Q: What is the target, and what are we starting from?

A: The target is an RlpA-like double-psi beta-barrel domain-containing protein from an unclassified Streptomyces, and the binder is a nanobody. Every structure and binding outcome here is a prediction, with no affinity measurement behind it.

Q: I have this target sequence: MHHGKATFYTDAGTGACGKPLDAATQRIVAVAQKWWTTANPNRDPLCHTKVRVTYRGRSITVPVRDKCWGCAPNAIDLGAPAFAKLGNPAQGVLKGVKWKFVR

And this starting nanobody: QVQLQESGGGLVQPGGSLRLSCTASESISSLGNVGWYRQISGKERELVARIYIALSILDYSDSVKGRFTITRDNTKNTVYLQMNSLKRGDTAVYYCNARFRVDGSYYFIWGQGTQVTVSS

Here is the predicted structure of the unmutated complex.
Amino acid sequence: MHHGKATFYTDAGTGACGKPLDAATQRIVAVAQKWWTTANPNRDPLCHTKVRVTYRGRSITVPVRDKCWGCAPNAIDLGAPAFAKLGNPAQGVLKGVKWKFVR
Amino acid sequence: QVQLQESGGGLVQPGGSLRLSCTASESISSLGNVGWYRQISGKERELVARIYIALSILDYSDSVKGRFTITRDNTKNTVYLQMNSLKRGDTAVYYCNARFRVDGSYYFIWGQGTQVTVSS
Repeated sequence: MHHGKATFYTDAGTGACGKPLDAATQRIVAVAQKWWTTANPNRDPLCHTKVRVTYRGRSITVPVRDKCWGCAPNAIDLGAPAFAKLGNPAQGVLKGVKWKFVR
Repeated sequence: QVQLQESGGGLVQPGGSLRLSCTASESISSLGNVGWYRQISGKERELVARIYIALSILDYSDSVKGRFTITRDNTKNTVYLQMNSLKRGDTAVYYCNARFRVDGSYYFIWGQGTQVTVSS
């Protein structure tokens, strides 16, 4: 169980798992580079992994699809629709989220 | 590697206005979140304003809401911060920040900063 912040992003392009993504329309998550174990992230076990995020009693589970080089280890960056399930987008940052990797 | 270049800082009297510009060296269309942060002397860097380009969502800190406006010019790869009704407490180094996608991942990019000084 990790404790950190959740933000959201809206980027589109080729994700860490080698497929197109669109963070503005998809329930996905980017996790810090620390968690990735391969130089070519397309083949990383994280690409078959999800994250369960809990904020103030609300929970979602979203697939890991992206890699963030500048994120703190316990920070997560959610696709906008995923963030919206946990809090108001106008907040921009959810402090005190709990999260863990799940199958 | 993409760079962010800030401009438009300077000296201004209280009540005055400045417009800051943040220009990307490459296409800004792949940047999802572009934001302005500031560092007031002796304090940690804080969010001022942020634009979520794909969704046209704007986020402002309470201290600048109603006085600052963030906008974008897609054709110039530039994000602007219009600062009106400036106060001495707005004196800070202002930084532009964005996400830049390369090779299936992204980095946070910071500009060099531009000084805004509000003084009579």

Where is the site?

A: It centres on target residues Phe8 to Ala16, Asp66 to Cys71, and Asp77, and all three of the nanobody's binding loops, or CDRs, reach it. Numbering runs sequentially along each chain, without an antibody scheme.

Q: Take serine in place of the binder's Gly104, in CDR3. Is binding up, down or flat?

A: Down, as predicted. The glycine makes a backbone hydrogen bond with target Ala16, whereas the mutant has no reliable pose. The loop may need glycine's flexibility here.

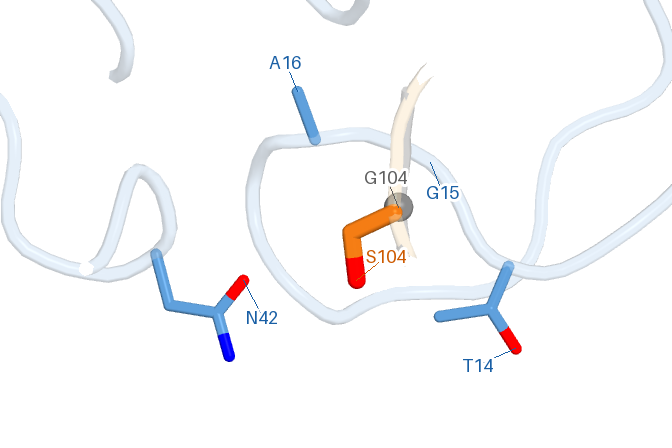
Serine (orange) in place of Gly104 (gray), with target Thr14, Gly15 and Ala16 (blue). Dashes in these pictures mark polar contacts in a single prediction; only those that persist from model to model count as bonds in the text.

Q: Is histidine in place of Gly32, with glutamine in place of Arg50, an improvement?

A: No, a large predicted step backward. In CDR1, Gly32's backbone hydrogen-bonds to target Thr10, while Arg50 in CDR2 grazes target Gly92 and Val93. The mutant cannot be placed confidently, and either mutation could be responsible.

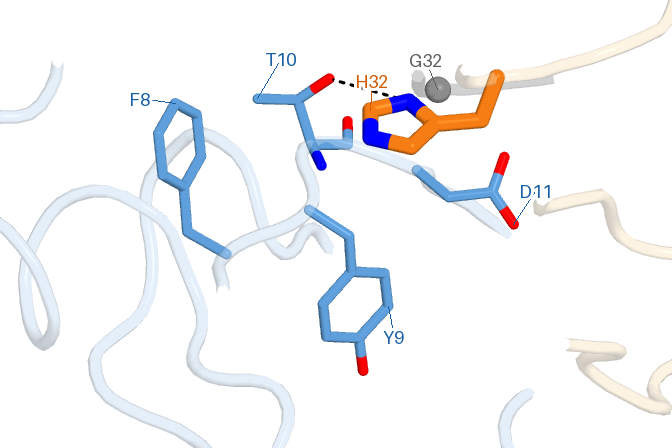
Histidine in place of Gly32, with target Phe8 to Asp11.

Q: How does histidine in place of Arg101, with aspartate in place of Phe108, rank?

A: Far below the start in predicted binding. Arg101 forms salt bridges with target Asp11 and Asp66, and Phe108 rests against target Cys68, Gly70 and Cys71. No dependable pose emerges, but CDR3 plausibly misses the positive charge, the nonpolar ring, or both.

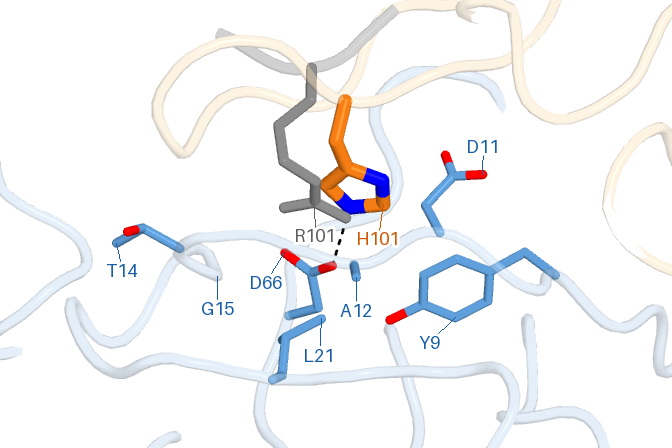
Histidine in place of Arg101, with target Asp11, Thr14 and Asp66.

Q: Lysine in place of Ser30 and glycine in place of Ser105: up, down or flat?

A: Predicted binding is up, so this becomes the working design, on which further mutants are built. Position 30 makes no lasting contact either way. Position 105 gives up packing against target Lys67 and a hydrogen bond to target Trp69. Gly104's backbone bond moves from target Ala16 to that tryptophan, which loses its bond with the binder's Tyr107. Glycine may let the loop resettle, though neither mutation is tested alone.

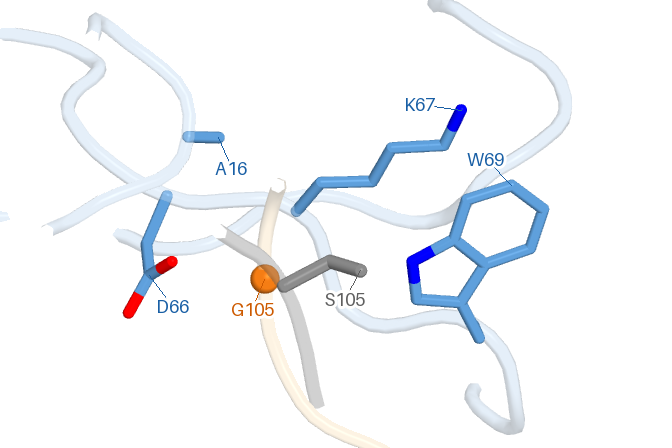
Glycine in place of Ser105, with target Ala16, Lys67 and Trp69.

Q: Does asparagine in place of Arg101, with lysine in place of Phe108, improve on that?

A: No, it is a large computed setback, with no trustworthy pose. Asparagine cannot reproduce arginine's salt bridges, and lysine seems ill suited to the target's cysteine and glycine patch.

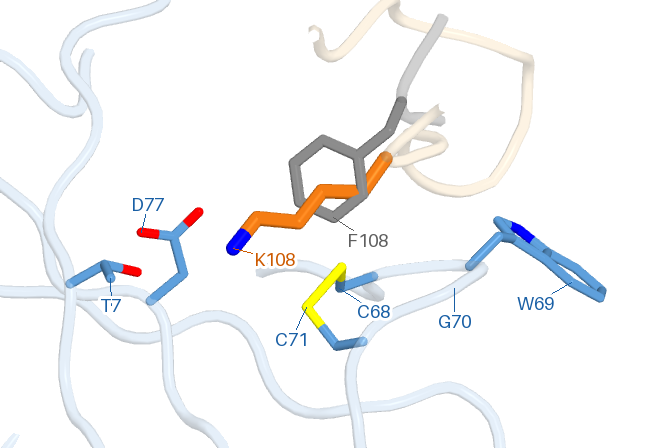
Lysine in place of Phe108, with target Cys68, Gly70 and Cys71.

Q: Where does tyrosine in place of Gly32, with tryptophan in place of Gly105, rank?

A: Far below the working design, by prediction. Gly32 bonds to target Thr10, and Gly105 lies close to target Lys67 and Trp69. Large rings may not fit, although the pose is too uncertain to show it.

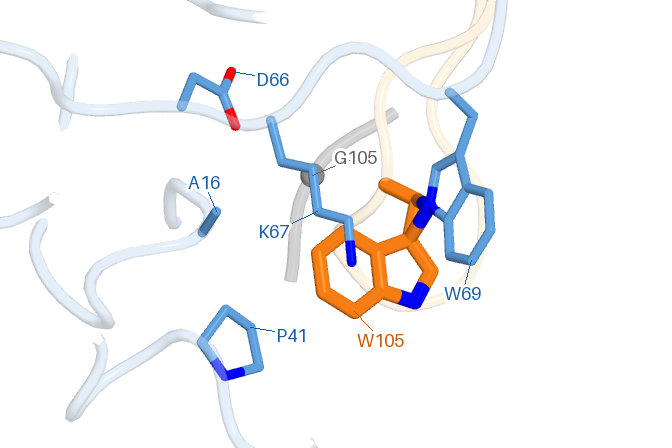
Tryptophan in place of Gly105, with target Ala16, Lys67 and Trp69.

Q: Which way does binding go with methionine in place of Asp59?

A: Up in the prediction, and Met59 joins the working design. The aspartate, in CDR2, only skims target Ala90 to Gly92, while methionine settles against target Gln91. A longer, uncharged side chain probably covers this helical patch better.

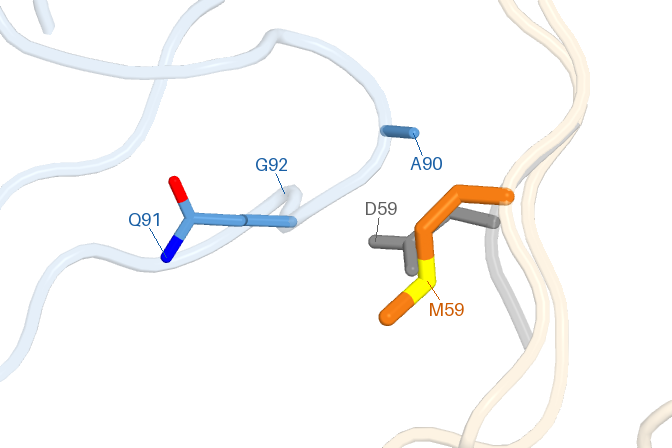
Methionine in place of Asp59, with target Ala90, Gln91 and Gly92.

Q: Is valine in place of Tyr52, with histidine in place of Arg101, an improvement?

A: No, a predicted step backward. Valine, in CDR2, keeps tyrosine's contacts with target Phe8 and Thr10. Histidine offers only a hydrogen bond to target Asp66, where arginine bridged the aspartates and bonded to the backbone of target Thr14. That loss may contribute.

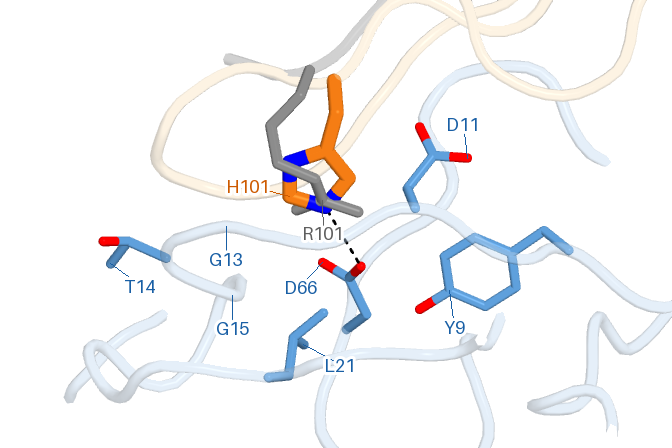
Histidine in place of Arg101, with target Asp11, Thr14 and Asp66.

Q: How should I rank lysine in place of Arg99, with arginine in place of Gly105?

A: Far lower in predicted binding. Arg99, in CDR3, lies against target Tyr9 and Asp11 and pairs with target Asp77. Lysine keeps the charge but lacks arginine's flat tip, and Arg105 might crowd the loop. Without a credible pose, both remain guesses.

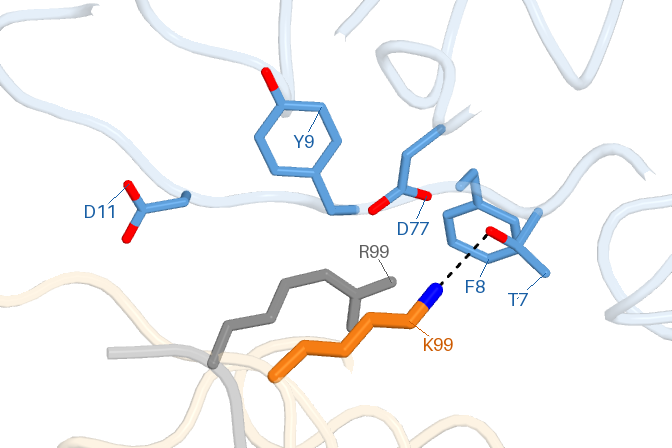
Lysine in place of Arg99, with target Tyr9, Asp11 and Asp77.

Q: Tyrosine in place of Leu55 and histidine in place of Val102: up, down or flat?

A: Down, as modelled. Tyrosine, in CDR2, meets target Thr10 and Ala24 as leucine does, and position 102 trades a glancing contact with target Thr14 for another with target Trp69. These contacts don't explain the drop.

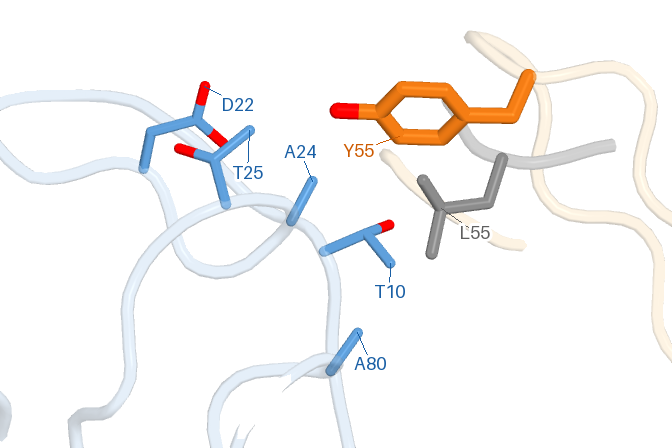
Tyrosine in place of Leu55, with target Thr10 and Ala24.

Q: Does arginine in place of Tyr52 help?

A: No, predicted binding weakens. Arginine stays against target Thr10 and gains a salt bridge with target Asp22, but leaves target Phe8, and neighbouring contacts shift. The new charge pair apparently cannot repay the lost aromatic packing and the rearrangement.

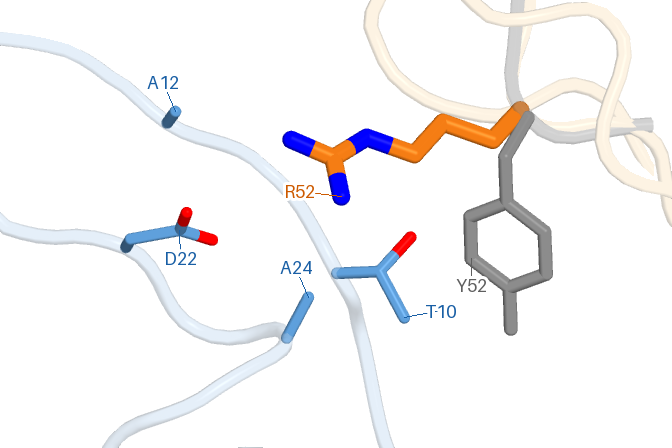
Arginine in place of Tyr52, the old binder overlaid on the new pose, with target Thr10 and Asp22.

Q: Where does isoleucine in place of Leu55, with arginine in place of Tyr106, stand?

A: Far below the working design in the prediction. Arg106 keeps CDR3's backbone bonds to target Lys67 and Trp69 and forms salt bridges with target Asp11 and Asp77. However, it loses much of tyrosine's packing, including against target Ala30 and Cys68, while Ile55 loses target Ala24. Filling this space may matter more than matching its charge.

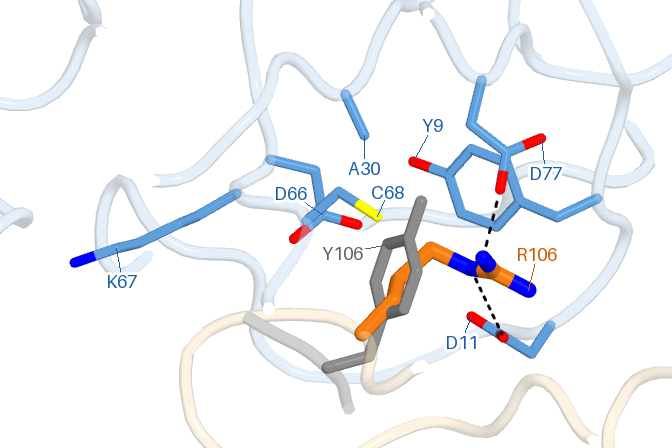
Arginine in place of Tyr106, with target Tyr9, Asp11, Ala30 and Asp77.

Q: Up, down or flat with phenylalanine in place of Tyr107?

A: Flat, as computed, so tyrosine stays. Either ring leans on target Trp69, suggesting that the hydroxyl adds little.

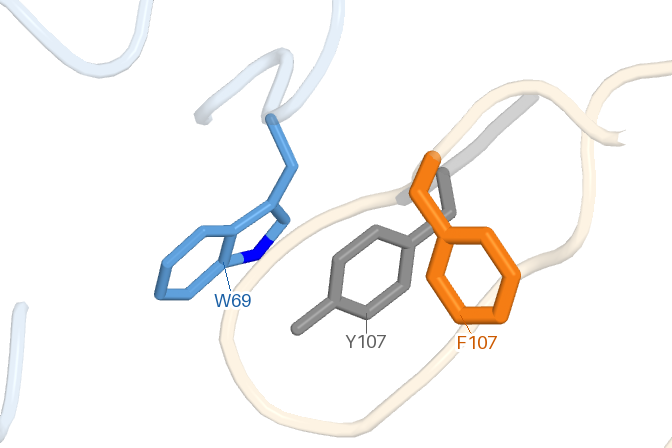
Phenylalanine in place of Tyr107, with target Trp69.

Q: Is tryptophan in place of Tyr52, with isoleucine in place of Gly105, an improvement?

A: No, a large predicted loss. Tryptophan retains contact with target Phe8 and Thr10, and isoleucine presses against target Trp69. Elsewhere, despite new hydrogen bonds, Arg99 leaves target Tyr9 and Arg101 loses its bridge to target Asp11. Added bulk may displace CDR3.

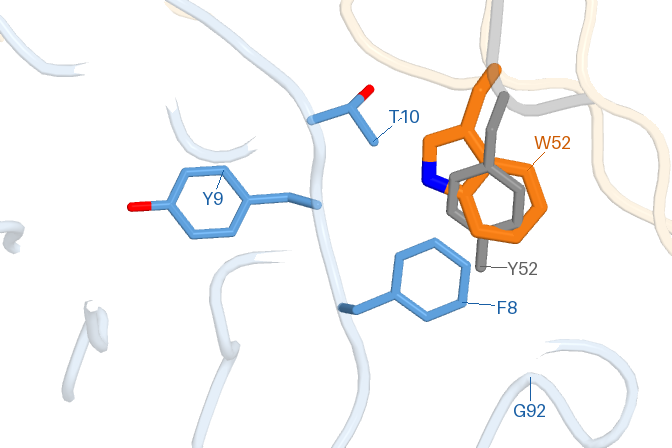
Tryptophan in place of Tyr52, with target Phe8, Thr10 and Gly92.

Q: How does lysine in place of Arg101, with tyrosine in place of Phe108, rank?

A: Far lower in computed binding. Lysine still reaches target Asp66 and Thr14 but no longer bridges to target Asp11, and tyrosine loses the contact with target Gly70. Even these conservative mutations, taken together, seem to spoil the fit.

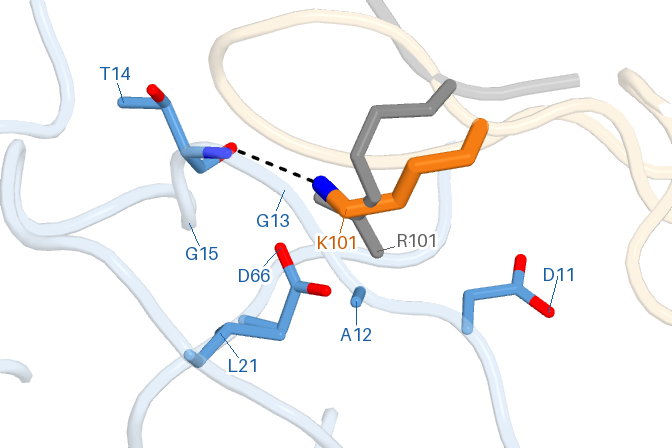
Lysine in place of Arg101, with target Asp11, Thr14 and Asp66.

Q: Which way with valine in place of Tyr52 and tryptophan in place of Gly104?

A: Predicted binding goes down. Valine holds target Thr10 but here loses target Phe8. Tryptophan lies against target Asn40 and Pro41, where glycine only brushed the surface, while Arg101 comes off target Gly13. The new packing apparently fails to compensate.

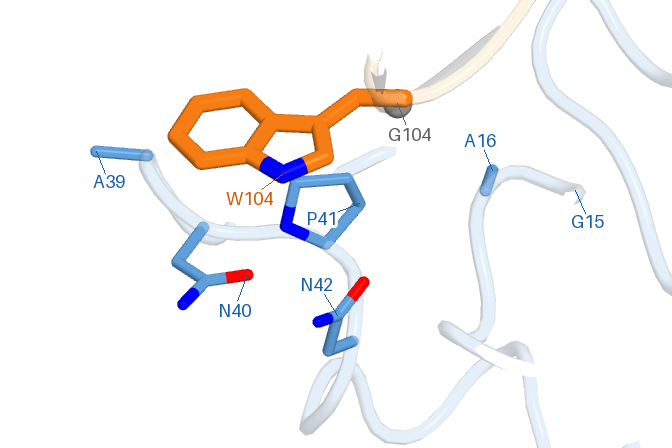
Tryptophan in place of Gly104, with target Ala16, Asn40 and Pro41.

Q: Is alanine in place of Gly105, with methionine in place of Tyr107, any better?

A: No, it is modelled as worse. Alanine gains contact with target Lys67, but methionine hardly reaches target Trp69, where the tyrosine ring rests. Lost ring packing or a stiffer loop could be the cause.

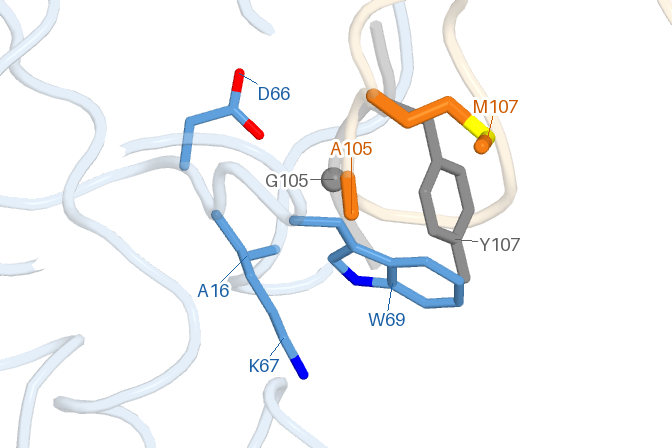
Alanine in place of Gly105 and methionine in place of Tyr107, with target Lys67 and Trp69.

Q: Where does proline in place of Asn33, with tryptophan in place of Tyr52, rank?

A: Above the working design in predicted binding, and both are kept. Asn33 only grazes the target, whereas proline sits against target Tyr9. Tryptophan trades target Thr10 for target Gly92, and both contacts target Phe8 and hydrogen-bonds to its backbone. Gly32's bond shifts from target Thr10 to target Asp11. Proline may steady CDR1 while the larger ring spans more surface, but the credit cannot be divided.

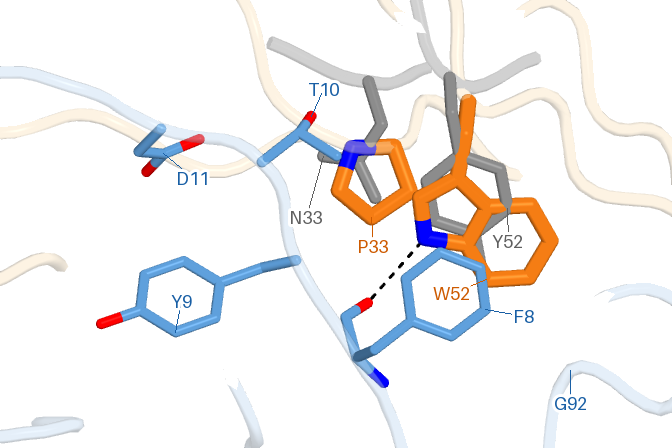
Tryptophan in place of Tyr52 and proline in place of Asn33, with target Phe8, Tyr9 and Gly92.

Q: Glutamine in place of Leu58 and serine in place of Gly105: up, down or flat?

A: Sharply down, as predicted. Position 58, in CDR2, skims target Ala90 either way. Serine regains its hydrogen bond to target Trp69, and Gly104's backbone switches from that residue back to target Ala16. This hints that the arrangement with Gly105 is preferable, though Gln58 may also matter.

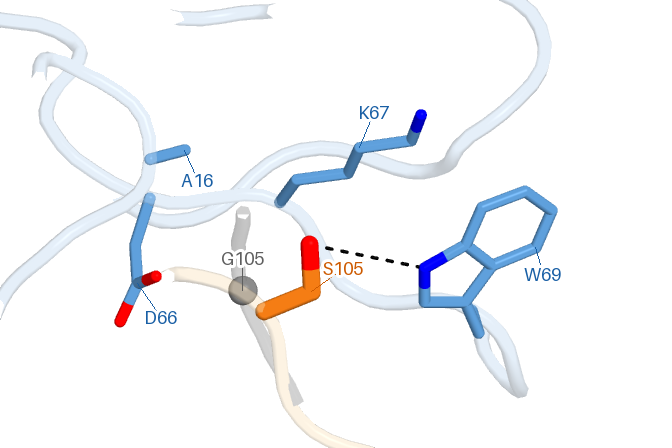
Serine in place of Gly105, with target Ala16, Lys67 and Trp69.

Q: Which design comes out best overall?

A: The one carrying Lys30, Pro33, Trp52, Met59 and Gly105. Its predicted binding is far better than the start's, and its interface is modelled with confidence.

Its sequence is: QVQLQESGGGLVQPGGSLRLSCTASESISKLGPVGWYRQISGKERELVARIWIALSILMYSDSVKGRFTITRDNTKNTVYLQMNSLKRGDTAVYYCNARFRVDGGYYFIWGQGTQVTVSS

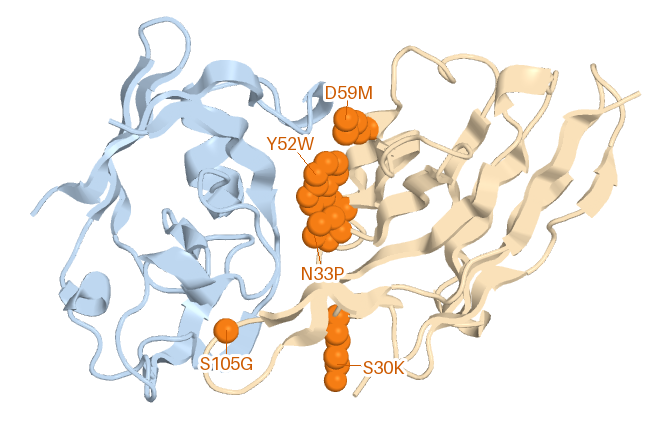
The final complex, with the target pale blue, the binder pale orange and side chains that differ from the start as orange spheres.

Q: So what does this target want from a binder?

A: The predictions favor a CDR3 that combines arginines with aromatic rings. Arg99 pairs with target Asp77, and Arg101 with target Asp11 and Asp66. Tyr106 fills the space by target Tyr9 and Ala30, tyrosine or phenylalanine at 107 covers target Trp69, and Phe108 meets the target's cysteine patch. In the other loops, they favor Pro33 together with Trp52 against target Tyr9 and Phe8, and methionine at 59 against target Gln91.

They also favor keeping glycine at binder positions 32, 104 and 105, although most of that evidence comes from paired mutations. Avoid adding bulk there, replacing those arginines, or giving up aromatic packing for a new salt bridge.